The target is acyl-CoA thioesterase from Entamoeba.

Target sequence: MTKEQIKLVKMVDLNPSSHLFAGTAASWFIEESYLCAYANYTENHFVCKAVKEMEIMKPINLGDVLKFSGVCKTGKTSVTVTMTVTRKEEVVMRGVVVFVNIDANGKPAPLCFGDNPQ

Starting minibinder sequence: SIESYKLSSKDAAKISSYLSYKNNKQFSDRKDALKEFAKLAEEKPEEKTEKLIEKLKKADTFDDLEEAFEEFLS

Folding the sequences together gives this model.
């Protein structure tokens, strides 16, 4: 299942070269990937295990509107999110983030399925 | 027919989770996972599919799903 979110690039988000600061981009990338995993599997306690890949493919500018689109792949205890970030229809970032469900002791646990009212 | 089993969104999430794991595959839409499941069900006696659905509805964790699907595929 996919989840889409939109972010506006503001003046506060820029580096000295007037492009989106890579640290801010990484923060958004991981956060939106987490929300994708969470929204699809709400009865789990996900922690970020790895950022396997994050590529900033294009300079990202003030006033750009970024759309974050994640696609999930599941393992027994994990969700792997493939995240694509677009400006209009142009891909400007992509990568892969891995989340693991943990139990009360912080150890990997099988994915849980909760009530999800329709 | 898969539609006759009245699968909830929770049932679809369970099917999607197992098939994503088993086939090392990403599903962007739960409907795509259900289409793949329907193809598998066509290859099995209806009684096996009915039993799988009953077990899926009761499953709480991935371990429960794995047990149910392994029986179905055997």
């Amino acid at each position: 299942m996919t989840k889409e979110q939109i972010k506006l690039v503001k003046m506060v988000d820029l580096n000295p070269s007037s492009h989106l600061f890579a640290g801010t981009a990484a923060s958004w990338f991981i956060e939106e990937s987490y929300l994708c995993a969470y929204a699809n599997y709400t009865e789990n306690h996900f922690v970020c295990k790895a950022v396997k890949e994050m590529e900033i493919m294009k300079p990202i500018n003030l006033g750009d509107v970024l759309k974050f689109s994640g696609v999930c792949k599941t393992g027994k205890t994990s969700v792997t999110v493939t995240m694509t970030v677009t400006r209009k229809e142009e891909v400007v970032m992509r990568g892969v983030v891995v989340f693991v469900n943990i139990d009360a002791n912080g150890k990997p646990a099988p994915l849980c399925f909760g009530d999800n009212p329709q | 027919s898969i539609e006759s089993y009245k699968l909830s969104s929770k049932d679809a999430a369970k099917i999607s989770s197992y098939l994503s794991y088993k086939n090392n595959k990403q599903f962007s839409d739960r409907k795509d996972a259900l289409k793949e499941f329907a193809k598998l069900a066509e290859e099995k006696p209806e009684e096996k599919t009915e039993k799988l659905i009953e077990k899926l509805k009761k499953a709480d964790t991935f371990d429960d799903l794995e047990e149910a699907f392994e029986e179905f595929l055997s």

All structures and binding effects here are computed predictions, not laboratory measurements.

Take Q26T first. The binder's loop residue Gln26 rests against the target's Val71 and Lys73 and hydrogen bonds to its Thr82. Does binding drop with threonine there? No, it is predicted to hold about steady. Threonine keeps only the Val71 contact, and binder Arg30 loses a hydrogen bond to target Asn40. Glutamine's extra contacts apparently bring little net benefit. The starting design remains the current lead.

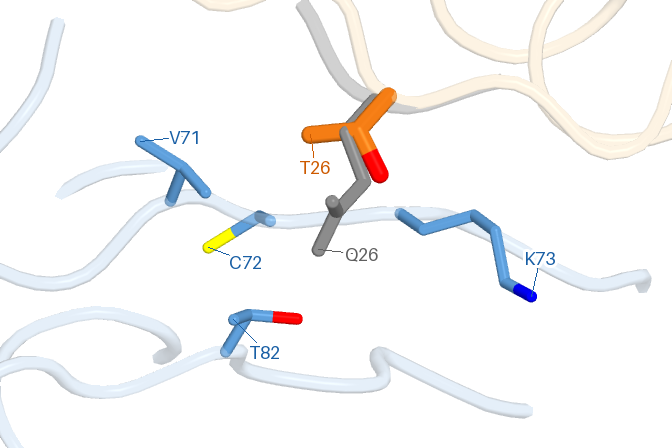
Q26T beside target Val71, Lys73 and Thr82, with the old side chain gray, the new one orange and the target's residues blue. In every panel, a dashed line is a polar contact in that particular model; the text goes by what most predictions agree on, which may be fewer bonds.

In the binder's fourth helix, Glu66 forms a salt bridge with target Lys76. How would E66R change engagement with the target? It weakens predicted engagement severely, and the candidate cannot be placed reliably on the target. The likely reason is that a positive side chain now faces a positive lysine, turning attraction into repulsion.

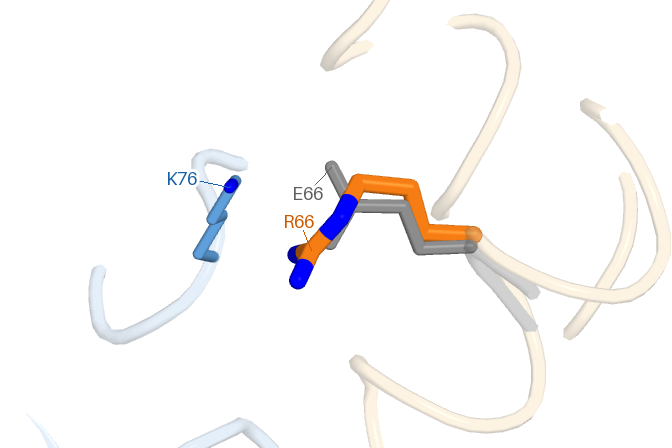
E66R laid onto the earlier design's pose, with target Lys76.

E66K replaces that same salt-bridging glutamate with lysine. We need a binder at least as good as the current lead, so does this candidate clear the bar? No, it is predicted to fall far short, again without a dependable bound arrangement. Lysine and arginine differ in shape but share a charge, which points to charge reversal as the trouble.

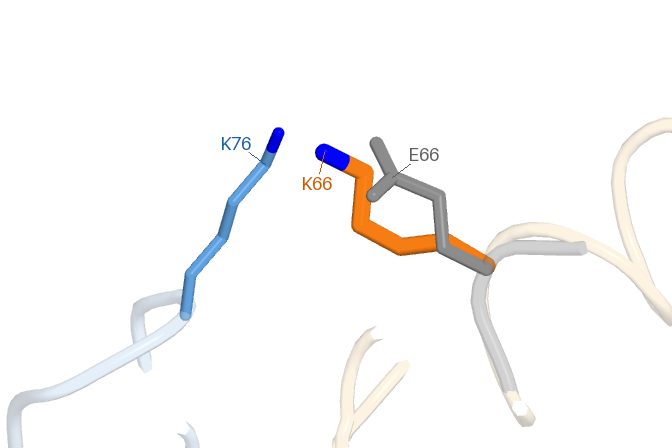
E66K laid onto the earlier design's pose, with target Lys76.

Now pair S20N with T61Y. In the binder's first helix, Ser20 hydrogen bonds to the backbone of target Thr74, while binder loop residue Thr61 grazes the target's Pro110, Leu111 and Phe113. How does the pair change affinity? It probably lowers it greatly, by prediction, and no trustworthy complex emerges. Asparagine may be too long for serine's bond, or tyrosine too bulky for the loop; we cannot separate the two.

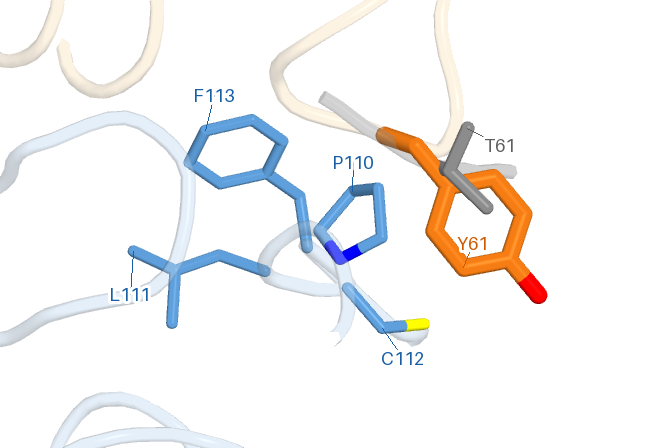
T61Y near target Pro110, Leu111, Cys112 and Phe113.

S16I and K25I alter the binder's fringe, where Ser16 of the first helix brushes target Thr74 and loop residue Lys25 just reaches target Lys73. Do they help, hurt or make no difference? They hurt predicted binding badly, leaving the binder's placement uncertain. Such faint original contacts do not explain this, though stiff, branched isoleucine might disturb the local backbone at either site.

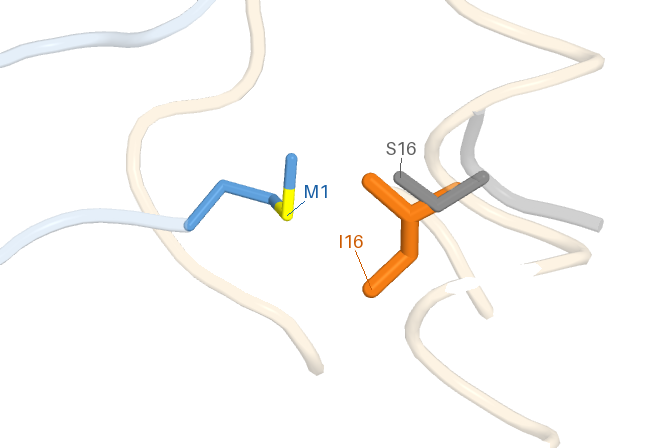
S16I with target Met1.

Leu65, in the binder's fourth helix, sits against target Phe113. What does L65F do to binding? It is predicted to impair it heavily, and the model settles on no convincing complex. Aromatic rings can pair well, but the space that accommodates leucine may be too tight for a larger, rigid ring.

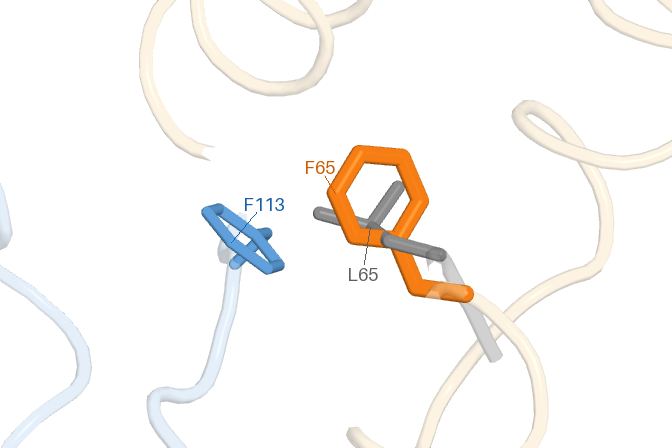
L65F laid onto the earlier design's pose, with target Phe113.

Return to binder Gln26, with its packing against target Val71 and Lys73 and its hydrogen bond to target Thr82. Judge Q26A: does binding drop? No, predicted binding climbs sharply, and this candidate becomes the current lead. Alanine stays against Lys73 but gives up the Thr82 bond. Binder Lys10 also loses its salt bridge to target Asp115, and binder Arg30 a hydrogen bond to target Asn40. Lost contacts hardly explain a gain; perhaps a lone methyl group lets the loop settle more comfortably against the target's strand.

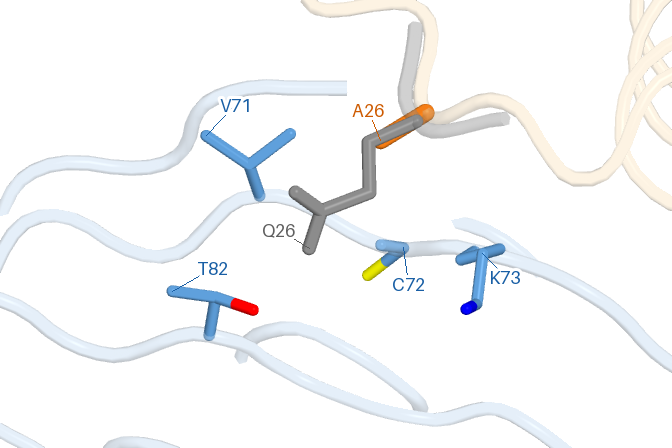
Q26A beside target Val71, Cys72, Lys73 and Thr82.

With Q26A carried forward, consider D29S, at a binder loop position that makes no lasting contact with the target. How would it change engagement? It strengthens modelled engagement, and the edit joins the current lead. Serine makes no lasting contact either, so the interface offers no direct explanation. An effect on the loop's shape, or the removal of a negative charge, is possible.

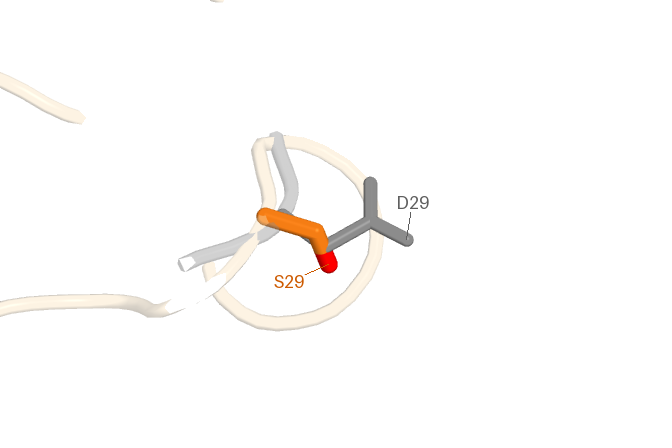
D29S, with no target residue close enough to be drawn.

Next come K25W and D60I, both in binder loops. Lys25 skims target Lys73, and the backbone of Asp60 hydrogen bonds to the backbones of target Phe113 and Gly114. Is this candidate at least as good as the current lead? No, it is predicted to fall far below it. Yet tryptophan still skims Lys73 and isoleucine keeps the backbone bonds, so the contacts leave the loss unexplained. Either edit may put a hydrophobic group where it finds little cover from water.

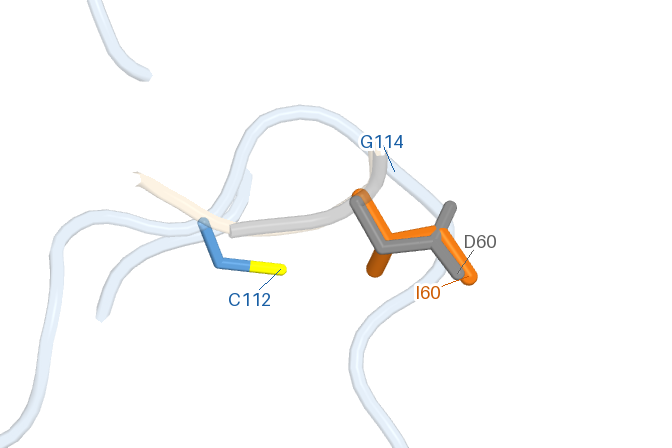
D60I near target Cys112 and Gly114.

The binder's loop residue Phe27 shares a backbone hydrogen bond with target Met1. How does F27M change affinity? The expected affinity falls steeply, and no reliable bound structure is found. Methionine could in principle make the same backbone bond, so the ring may matter for holding the loop in shape.

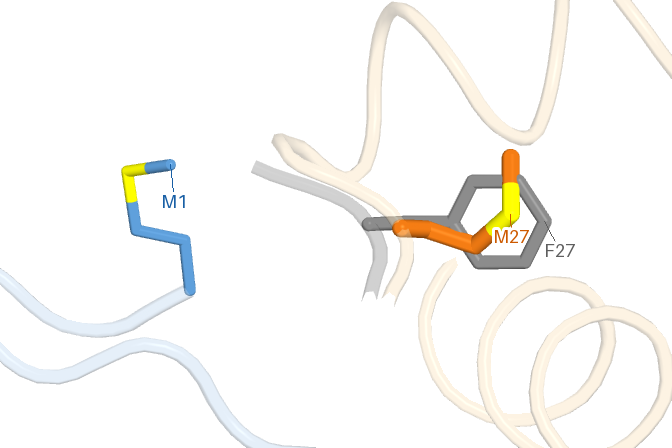
F27M with target Met1.

In the current lead, Ala26 nestles by the target's Val71 and Lys73. How would you rate A26T: helpful, harmful or neutral? Very harmful, the prediction says. Threonine touches only Val71, and binder Ser20 loses a hydrogen bond to target Thr74. This fits the earlier comparison, in which threonine merely matched glutamine: both probably take up more room than suits this spot.

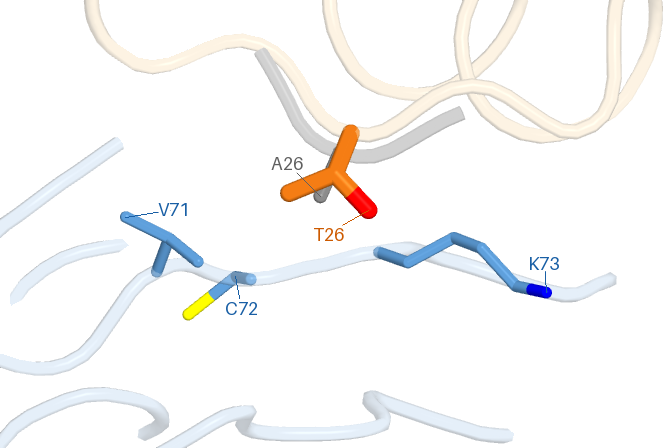
A26T beside target Val71, Cys72 and Lys73.

A26I offers the target's Val71 and Lys73 a larger, purely hydrophobic partner in place of alanine. What does that do to binding? It greatly impairs computed binding. Isoleucine touches both residues, but the binder's Ser20 and Tyr21 each lose a hydrogen bond to target Thr74. Extra bulk here seems to pry the neighbouring helix away from the target's strand.

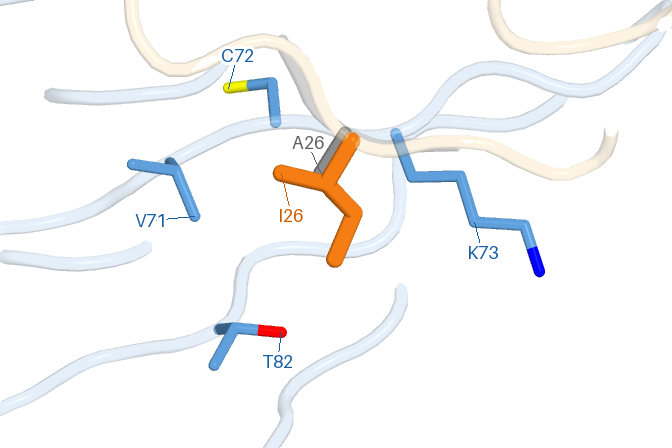
A26I beside target Val71, Cys72, Lys73 and Thr82.

Consider A13L together with D60N. Ala13, in the binder's first helix, scarcely reaches target Phe113, while binder Asp60 makes backbone bonds to target Phe113 and Gly114. Does binding drop? No, it is predicted to climb, and both edits enter the current lead. Leu13 lies against the target's Asn40, Tyr41 and Phe113, and Asn60 keeps the backbone bond to Phe113. Binder Ser17 gains a hydrogen bond to target Tyr41 and binder Phe62 now meets target Gly75, although binder Arg30 loses its bond to the backbone of target Asn40. Leucine plausibly fills a gap beside the aromatic rings, but neither edit is tested alone, so the credit stays with the pair.

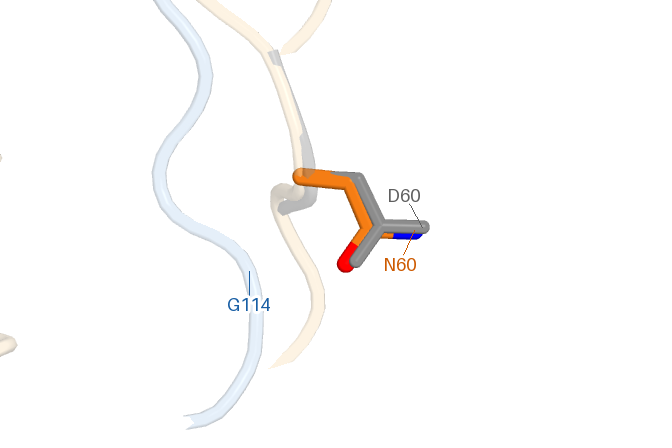
D60N with target Gly114.

Phe62, in the binder's fourth helix, contacts the target's Gly75, Lys76, Leu111 and Phe113 and shares a backbone bond with that leucine. How would F62W change engagement? It weakens predicted engagement by a wide margin. Tryptophan keeps the backbone bond but trades packing against Gly75 and Leu111 for target Thr74 and Pro110. Meanwhile binder Leu13 comes off target Phe113, and binder Asp63 off target Pro110. The larger ring appears to overfill the site and displace its neighbours.

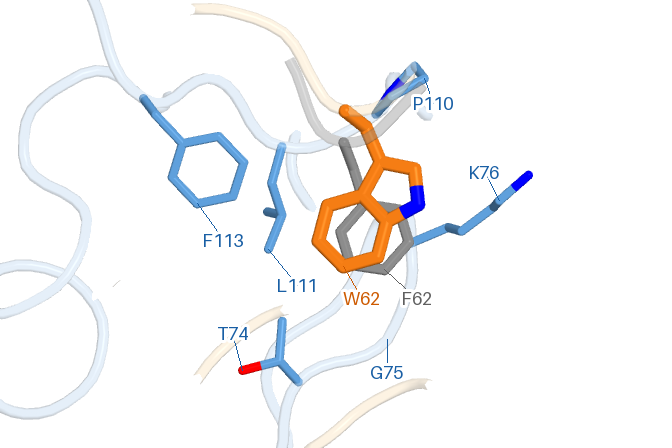
F62W among target Thr74, Gly75, Lys76, Pro110, Leu111 and Phe113.

S16L and K25T revisit the edge, where binder Ser16 lightly touches target Met1 and Thr74, and binder Lys25 grazes target Lys73. Does this candidate reach the bar set by the current lead? Yes, it roughly matches it in predicted binding, though the edits are not carried forward. Leu16 now leans on Met1, while binder Phe62 loses contact with target Gly75, so gain and loss may cancel.

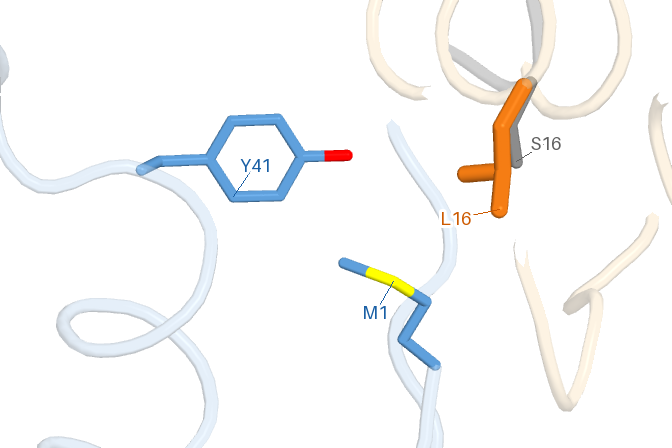
S16L near target Met1 and Tyr41.

T61S removes a methyl group from binder Thr61, which lies loosely along the target's loop from Pro110 to Phe113. How does it change affinity? Predicted affinity is about unchanged, and the current lead stands. Serine makes the same glancing contacts, suggesting that the methyl group contributes little.

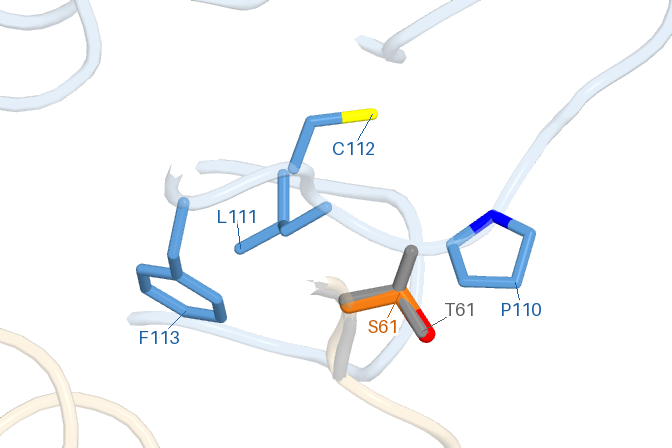
T61S near target Pro110, Leu111, Cys112 and Phe113.

The best design overall carries A13L, Q26A, D29S and D60N, and is predicted to bind far better than the start.

Its sequence: SIESYKLSSKDALKISSYLSYKNNKAFSSRKDALKEFAKLAEEKPEEKTEKLIEKLKKANTFDDLEEAFEEFLS

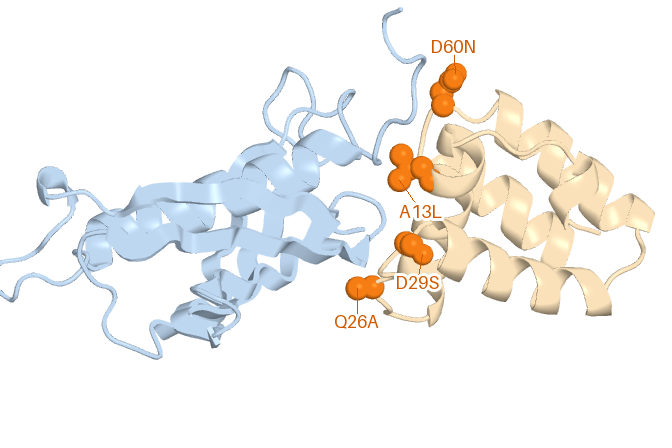
The whole final complex, with the target pale blue, the binder pale orange and the side chains that differ from the start as orange spheres.

What, then, does this target want from a binder? The predictions favor well-fitted hydrophobic side chains around its Phe113: leucine at binder positions 13 and 65 and phenylalanine at 62, with binder Lys14 alongside. Leu13 is supported only in combination with Asn60, whose backbone bonds to that same target residue. Along the target's stretch from Lys73 to Lys76, they favor preserving the hydrogen bonds from binder Ser17, Ser20, Tyr21 and Asn24, with a small alanine at binder position 26 and a negative glutamate at 66 facing Lys76. In the binder's loop, they also favor keeping Phe27 and having serine rather than aspartate at 29.

The predictions argue against a positive charge at binder position 66, larger side chains at 62 or 65, and long or branched ones at 26. Bulky hydrophobic residues at 60 and 61 deserve caution too, though they appear only in paired edits. On this surface, the modelled fit of a side chain seems to matter more than how much of the target it touches.